The target is a bacterial DUF4258 domain-containing protein, and the sequence shown may be a single domain of it. Its binding site spans the N-terminal strand, the helix that follows, a loop leading into the next helix, and neighbouring strands and loops.

Target sequence: MQYFFSEHVFRRMAERSFSPNTIKEVIQNGKTIKEYPDDTPYPSRLILGYDGNRPIHVVSAYDQDDDMEYIITVYEPDTQLWTSDFTKRRN

Starting design, an 87-residue minibinder: QFKPIFSPNNIILNALAKLSPETAEKTLSKIAEKYPSEEWSKIPPKKLIEIILKELADSKEDRKQFISNLKNLLEAHGVKSLFKLLQ

Predicted starting complex, target first:
Amino acid sequence: MQYFFSEHVFRRMAERSFSPNTIKEVIQNGKTIKEYPDDTPYPSRLILGYDGNRPIHVVSAYDQDDDMEYIITVYEPDTQLWTSDFTKRRN
Amino acid sequence: QFKPIFSPNNIILNALAKLSPETAEKTLSKIAEKYPSEEWSKIPPKKLIEIILKELADSKEDRKQFISNLKNLLEAHGVKSLFKLLQ
């Protein structure tokens, strides 16, 4: 498995908001909460994981031919915008 | 049909990110001391490479691995537009 980070993700890492290992662990061990199979050039998914008690959302696109995860964005989900388990947007 | 378009600096930063997490985070922090993160796409590519190599100065192994990573990524993501990063 290879990982490729977007510019936005590098900015988050420079701010020390997210470490590269935390992001990789979320992709490997997190819960896929939404899939975008029609995304181009590669299907993408939204993944929920945790760093301790800190919830983390990662959006990643997967290239099955090269076994490459393209890490598009990472953020801490806002409790005003997401349910308490962070799996669904609030109305 | 959309393909991912990566800036030369994004390729360079990914070559760095393939080193150890500790080395990558330390070097990214050093870049952030010199440039606000929103300006990173505008750093001249040669300057960004120089900053990274300077931070890796104490490890010949890390410098060699970074250059190898950069060459591999240039080959993977297209030849013509990316060879200009090495000019």
């Amino acid at each position: 498995m290879q990982y490729f980070f977007s510019e936005h993700v590098f900015r988050r890492m420079a701010e020390r908001s997210f470490s590269p290992n935390t992001i990789k662990e979320v992709i490997q061990n997190g819960k896929t909460i939404k899939e975008y199979p029609d995304d181009t050039p590669y299907p993408s998914r939204l993944i929920l994981g945790y760093d301790g008690n800190r919830p983390i959302h990662v959006v990643s696109a997967y290239d099955q031919d090269d076994d490459m995860e393209y890490i598009i964005t990472v953020y801490e989900p806002d409790t005003q915008l997401w349910t308490s388990d962070f799996t669904k947007r609030r109305n | 049909q959309f393909k991912p378009i990566f800036s030369p600096n994004n390729i360079i930063l990914n070559a760095l990110a393939k080193l150890s997490p500790e080395t990558a985070e330390k070097t990214l922090s050093k870049i952030a001391e010199k440039y606000p993160s929103e300006e990173w796409s505008k750093i001249p590519p040669k300057k960004l490479i120089e900053i990274i190599l300077k931070e890796l100065a104490d490890s010949k192994e890390d410098r060699k691995q970074f250059i190898s990573n950069l060459k591999n990524l240039l080959e993977a993501h297209g030849v013509k537009s990316l060879f200009k990063l090495l000019q």

All structures are computed, and every effect on binding reflects a calculated interface score rather than a measurement. Each trial makes replacements in the binder and is compared with the best design so far.

## Trial 1

Asn10 to His and Ile11 to Val alter the binder's first helix. Asn10 hydrogen-bonds to the backbone of target Phe5 and rests against target Glu7, while Ile11 has no lasting contact.

The variant is far inferior by the score and is set aside. It cannot be placed reliably on the target, so contacts do not explain the loss.

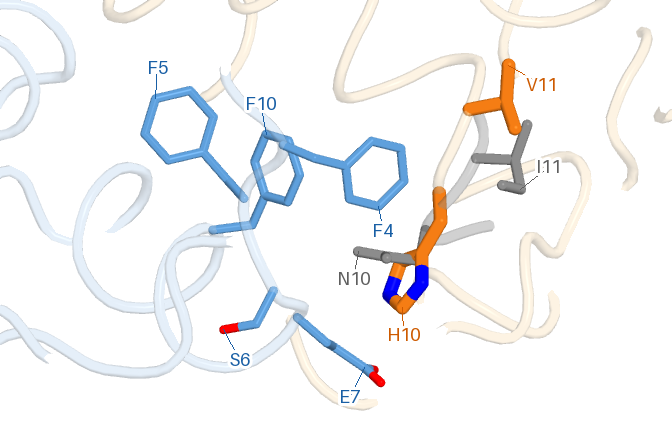
Asn10 to His and Ile11 to Val, with old side chains gray, new ones orange, and target Phe5, Glu7 and their neighbours blue. Dashes in these pictures mark polar contacts in a single prediction; the description keeps to bonds found in a majority of the models.

## Trial 2

The replacements are Phe6 to Gln, Asn10 to Glu, Ser29 to Glu and Ala32 to Leu. Phe6 lies against target Phe4 and Tyr70, Asn10 and Ser29 hydrogen-bond to target Phe5 and Arg16 respectively, and Ala32 grazes target Ala14.

The score is essentially unchanged, and the starting design stays. Glu29 forms a salt bridge with target Arg16 and Leu32 meets target Ala14, but Gln6 loses target Tyr70 and Glu10 sits near the like-charged target Glu7. Gains and losses may cancel.

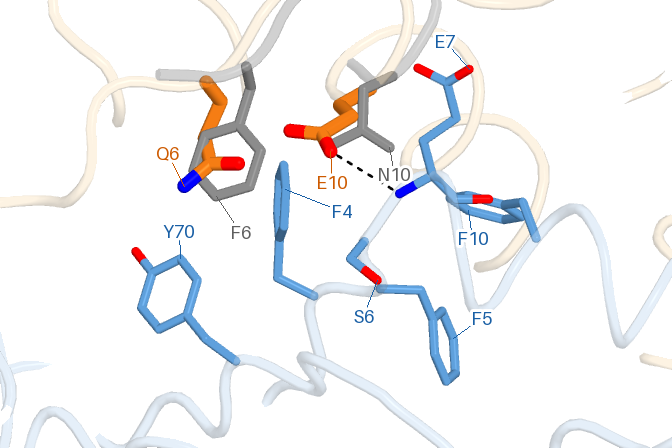
Asn10 to Glu and Phe6 to Gln beside target Phe4, Glu7 and Tyr70.

## Trial 3

This trial combines Pro4 to Phe, Ala17 to Leu, Pro21 to Ile and His77 to Leu. On the target, the old residues respectively touch Pro41; Phe5 and Phe10; Asn21; and, faintly, Phe4 and Tyr70.

The variant scores about level and is not kept. Ile21 adds target Pro20 and Leu77 settles onto target Phe4 and Tyr70, while Leu17 finds no new partner and binder Phe4 has no stable contact. The extra nonpolar bulk seems to bring no net benefit.

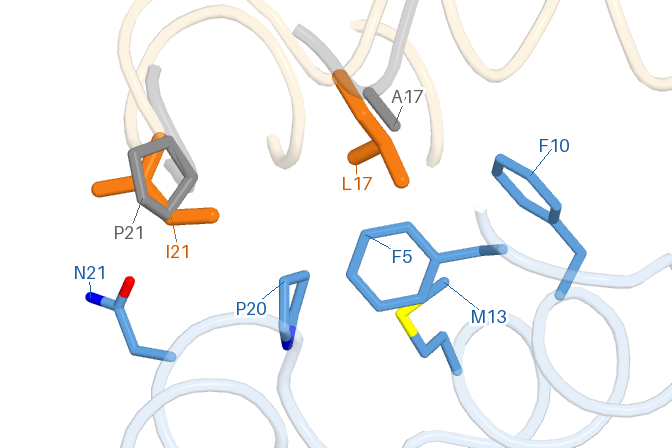
Ala17 to Leu and Pro21 to Ile near target Phe5, Phe10, Pro20 and Asn21.

## Trial 4

Phe2 to Trp accompanies Asn14 to Ile. Binder Phe2 brushes target Thr40 and Pro41. Asn14, in the first helix, sits against target Phe4 and Phe10 and hydrogen-bonds to the target's Phe5 backbone.

By the score, the pair is far inferior, and no dependable pose is predicted. Isoleucine's side chain cannot make that hydrogen bond, a plausible cause, though the tryptophan may contribute.

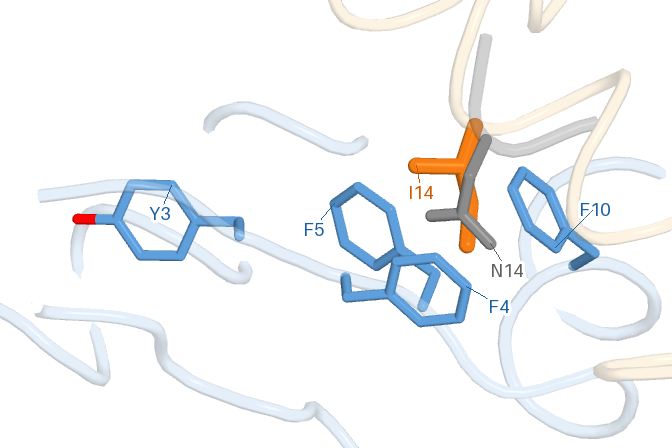
Asn14 to Ile, overlaid on the earlier pose, with target Phe4, Phe5 and Phe10.

## Trial 5

The single replacement is Pro21 to Asp, in the binder's second helix, where the proline rests on target Asn21.

This variant is far superior by the score and becomes the best design so far. Asp21 contacts target Pro20, hydrogen-bonds to the backbone of target Asn21 and forms a salt bridge with target Lys24. A carboxylate probably suits the start of this target helix, where backbone NH groups lack partners and a positive charge lies nearby.

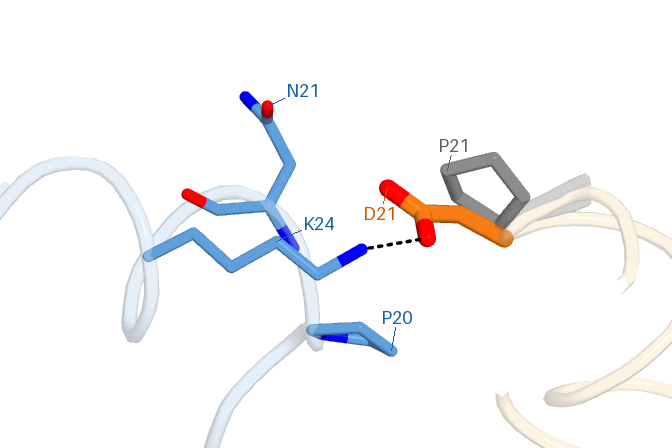
Pro21 to Asp with target Pro20, Asn21 and Lys24.

## Trial 6

Lys80 to Leu changes a residue in the binder's sixth helix that forms salt bridges with target Asp63 and Asp66.

The score hardly moves, and lysine is retained. Leu80 has no persistent target contact, suggesting that these salt bridges add little, as is common for solvent-exposed ion pairs.

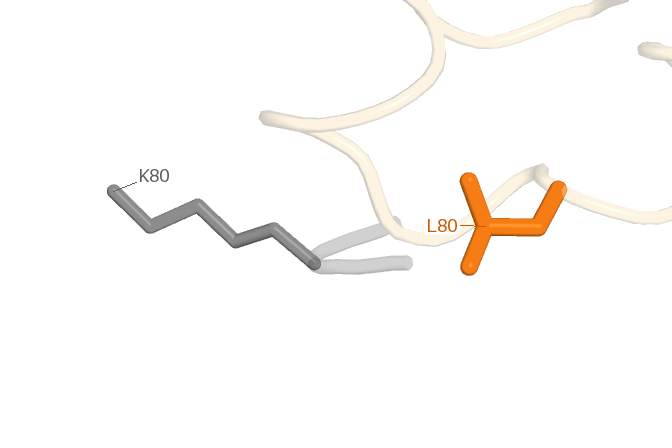
Lys80 to Leu, with the old binder overlaid on the new pose.

## Trial 7

Leu13 to Val is paired with Asp21 to Asn. Binder Leu13 lies on target Phe10, and Asp21 engages target Pro20, Asn21 and Lys24.

The result is far inferior by the score, and its placement is uncertain. Valine has less reach and asparagine lacks the charge, so either change could be responsible.

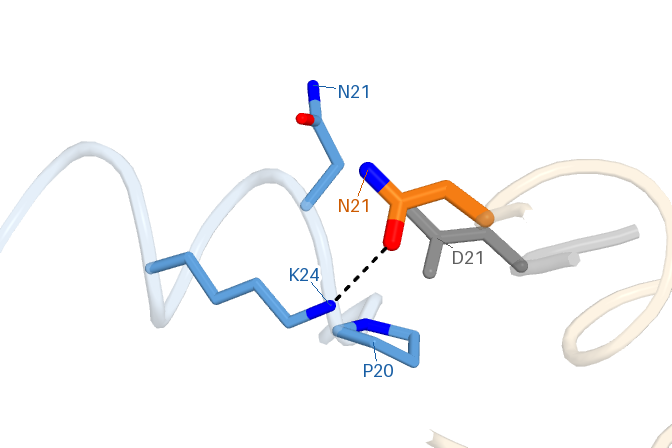
Asp21 to Asn beside target Pro20, Asn21 and Lys24.

## Trial 8

The first helix receives Asn10 to Arg and Leu13 to Phe. Both old residues touch target Phe10, and Asn10 also bonds to the target's Phe5 backbone.

The score ranks this variant as inferior. Arg10 lies along target Phe4 and Ser6 without that hydrogen bond, Phe13 stays on target Phe10, and binder Asp21 loses its salt bridge. The larger side chains may shift the binder across the site.

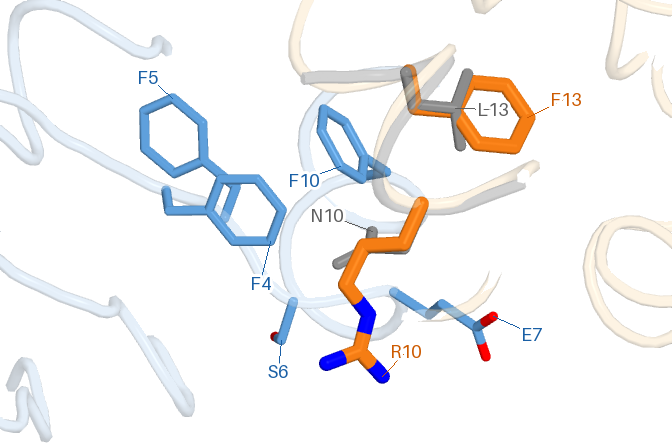
Asn10 to Arg and Leu13 to Phe near target Phe4, Ser6 and Phe10.

## Trial 9

Phe2 to Ser comes with Asn10 to His. Binder Phe2 now contacts target Pro41, Tyr42, Ala61 and Ile72, while Asn10 meets target Phe5 and Phe10.

The combination is inferior by the score. His10 preserves the backbone hydrogen bond and touches more of the target, whereas Ser2 only skims target Pro41. Lost aromatic packing is a likely cause, although histidine also features in the loss in trial 1.

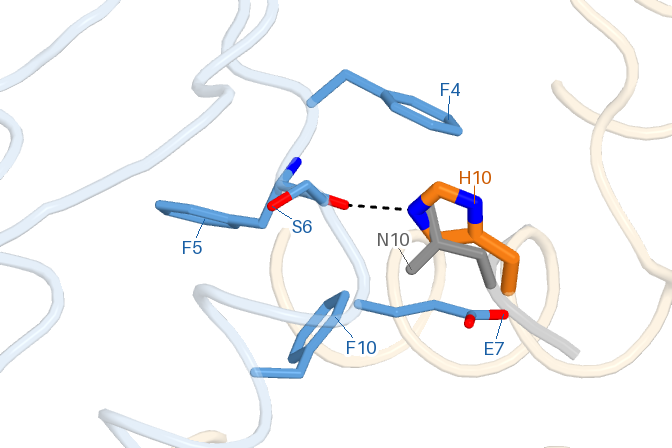
Asn10 to His with target Phe4, Phe5, Ser6, Glu7 and Phe10.

## Trial 10

The replacements are Asn10 to Ser, Asn14 to Ile, Trp40 to Met and Ser41 to Thr. Both asparagines bond to the target's Phe5 backbone. In the binder's third helix, Trp40 touches target Ala14 and Ser41 grazes target Glu7.

Far inferior by the score, this variant has no reliable pose. It shares Ile14 with trial 4, which implicates the loss of Asn14 without isolating it.

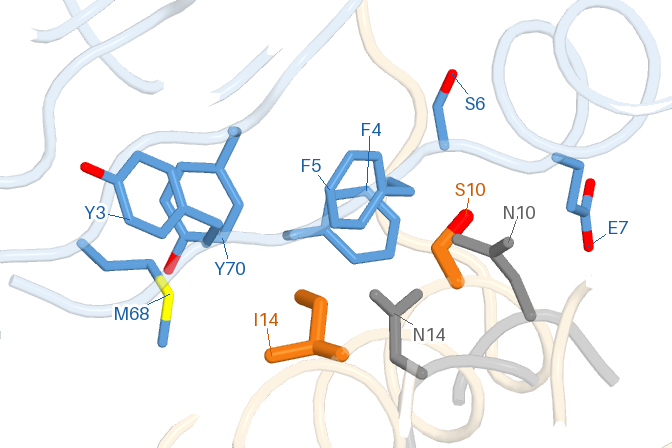
Asn10 to Ser and Asn14 to Ile near target Phe4, Phe5 and Glu7.

## Trial 11

Glu25 to Met and Ala76 to Lys fall in the binder's second and fifth helices. Glu25 touches target Pro20, and Ala76 has no regular partner.

The pair is superior by the score and is carried forward. Met25 spreads across target Met13, Ser17, Phe18, Ser19 and Pro20, and Lys76 reaches target Met68. Binder Asp21 trades its salt bridge for a hydrogen bond to target Ser19. Flexible, nonpolar methionine probably fits this loop better than glutamate, though the lysine may share the credit.

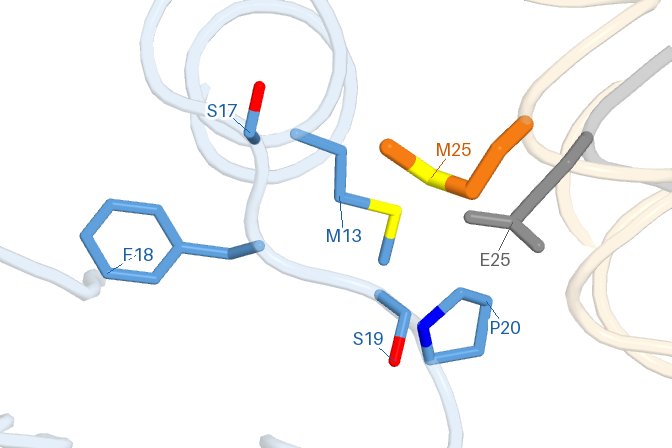
Glu25 to Met with target Met13 and Ser17 through Pro20.

## Trial 12

Ile5 to Asp, Asn10 to Val, Ala32 to Lys and Ser37 to Val are made together. Ile5 and Ala32 lightly touch target Phe4 and Ala14 respectively. Asn10 bonds to the backbone of target Phe5 and Glu7, and Ser37 contacts target Arg11 and bonds to target Glu15.

By the score the variant is superior, making it the best design so far. Val10 sits against target Phe4 and Glu7, Lys32 against target Ala14, and Val37 against target Arg11 and Glu15. Binder Phe2 gains a backbone-to-backbone hydrogen bond with target Thr40. These gains apparently outweigh the lost hydrogen bonds and the approach of binder Asp5 and Glu38 to the like-charged target Glu7 and Glu15.

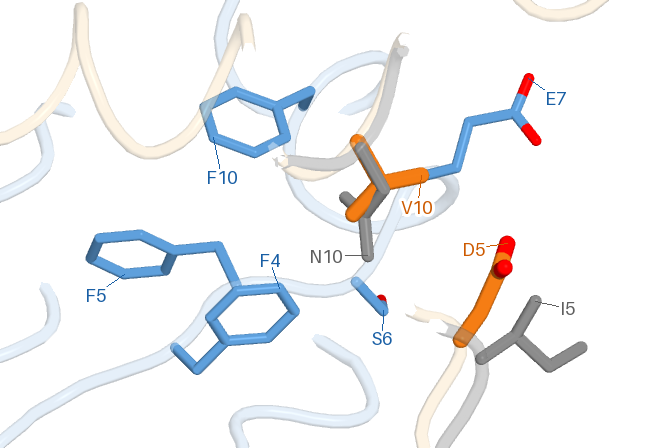
Asn10 to Val and Ile5 to Asp beside target Phe4, Phe5 and Glu7.

## Trial 13

Pro4 to Phe is combined with Met25 to Val. Binder Pro4 contacts target Pro41 and Tyr70, and Met25 covers target Met13 and Ser17 through Pro20.

This pair proves inferior by the score. Binder Phe4 picks up target Phe4, Phe5 and Ser6, but Val25 retains only target Ser19. Valine is probably too short to span the loop, although the phenylalanine's effect cannot be separated.

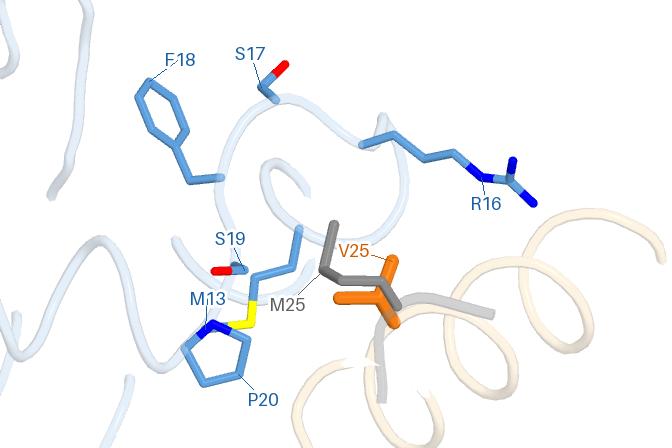
Met25 to Val near target Met13, Ser19 and Pro20.

## Trial 14

Leu13 to Ile and Leu28 to Ala change two binder residues that lie on target Phe10. Leu28 also touches target Met13.

The score marks the variant as far inferior. Ile13 still meets target Phe10, but Ala28 contacts only target Ala14. Alanine likely leaves a gap in the nonpolar interface, and isoleucine's branching may also fit poorly.

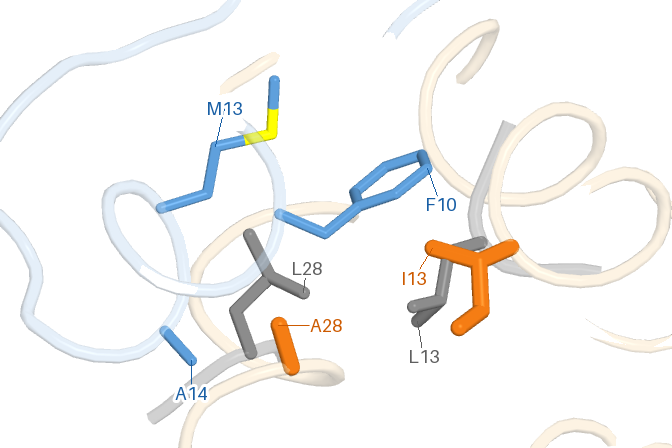
Leu28 to Ala and Leu13 to Ile with target Phe10, Met13 and Ala14.

## Trial 15

The replacements are Leu13 to Val, Asn14 to Met, Ala17 to Glu and Val37 to Glu. The first three old residues gather around target Phe10, with Asn14 and Ala17 also on target Phe5. Val37 touches target Arg11 and Glu15.

This design is far inferior by the score and yields no trustworthy pose. Possible causes include a shorter side chain at position 13, the missing Asn14 hydrogen bond, and negative charges facing aromatic rings or target Glu15.

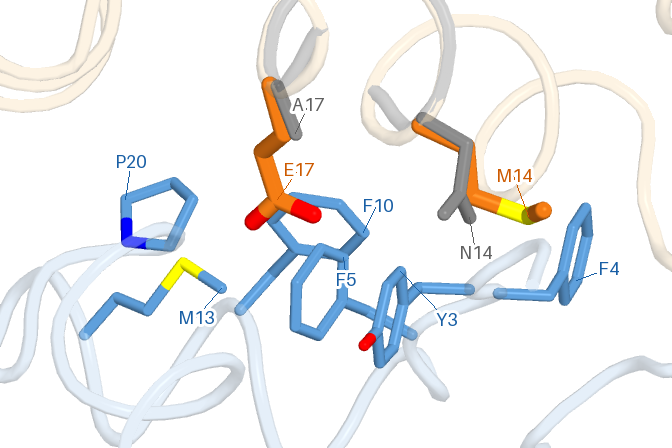
Ala17 to Glu and Asn14 to Met, overlaid on the earlier pose, with target Phe4, Phe5 and Phe10.

## Trial 16

Gln1 to Ile, Phe2 to Ile, Ala24 to Met and Leu28 to Phe are combined. Gln1 skims target Asp39 and Thr40, and Ala24 skims target Pro20. Phe2 engages target Thr40, Tyr70 and Ile72, while Leu28 lies on target Phe10 and Met13.

The outcome is inferior by the score. Ile1 has no consistent partner, Ile2 keeps only target Ile72, Met24 reaches target Met13 and Pro20, and Phe28 exchanges target Met13 for Ala14. Reduced contact at the binder's N-terminus or crowding along its second helix may account for this.

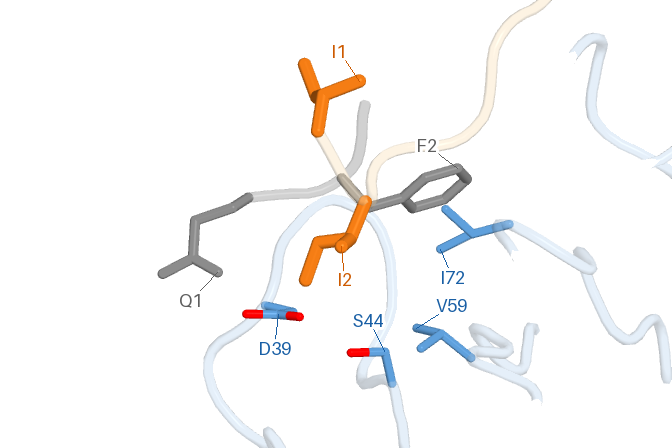
Phe2 to Ile and Gln1 to Ile near target Asp39 and Ile72, with the old binder overlaid on the new pose.

## Trial 17

Phe2 to Leu accompanies Leu73 to Phe. Binder Phe2 touches target Tyr70 and Ile72 and bonds through its backbone to target Thr40. Leu73 rests on target Phe4.

The score is comparable, so neither replacement is kept. Leu2 loses target Tyr70 but preserves the other contacts, and Phe73 remains on target Phe4. Both positions appear to tolerate these nonpolar exchanges.

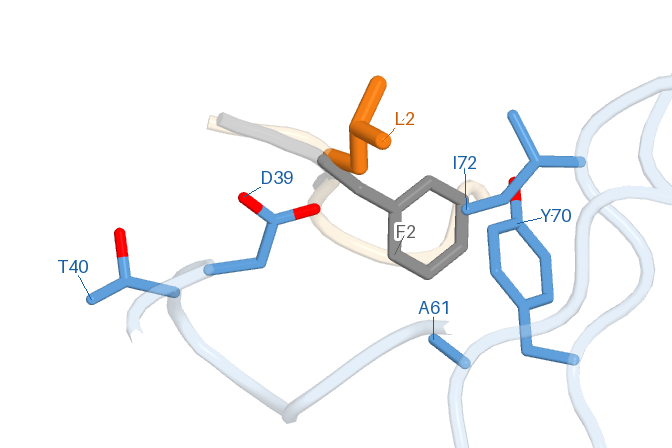
Phe2 to Leu with target Thr40, Tyr70 and Ile72.

## Overall design and target preferences

The best design overall comes from trial 12 and is far superior to the start by the score. It carries Ile5 to Asp, Asn10 to Val, Pro21 to Asp, Glu25 to Met, Ala32 to Lys, Ser37 to Val and Ala76 to Lys.

Final sequence: QFKPDFSPNVIILNALAKLSDETAMKTLSKIKEKYPVEEWSKIPPKKLIEIILKELADSKEDRKQFISNLKNLLEKHGVKSLFKLLQ

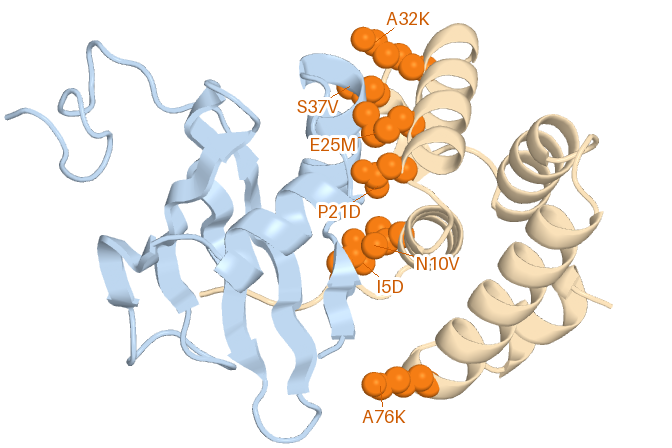
The final complex, with the target pale blue, the binder pale orange and side chains that differ from the start as orange spheres.

The predictions favor a close-fitting core around target Phe4, Phe5 and Phe10, supplied by binder Leu13, Ala17 and Leu28, with Asn14 hydrogen-bonding to the target's Phe5 backbone. They favor aspartate at binder position 21, the only gain traced to a single replacement, and a long, flexible nonpolar side chain at position 25. Binder position 2 appears to suit phenylalanine or leucine, while position 10 accepts valine and need not form a hydrogen bond.

The same predictions argue against shortening binder Leu13, Met25 or Leu28, replacing Asn14, neutralizing Asp21, adding charge at position 17, or placing histidine or arginine at position 10, although these cautions all rest on combined replacements. Extra bulk and peripheral salt bridges appear to matter less to predicted binding than snug nonpolar packing and well-placed hydrogen bonds to the target's backbone.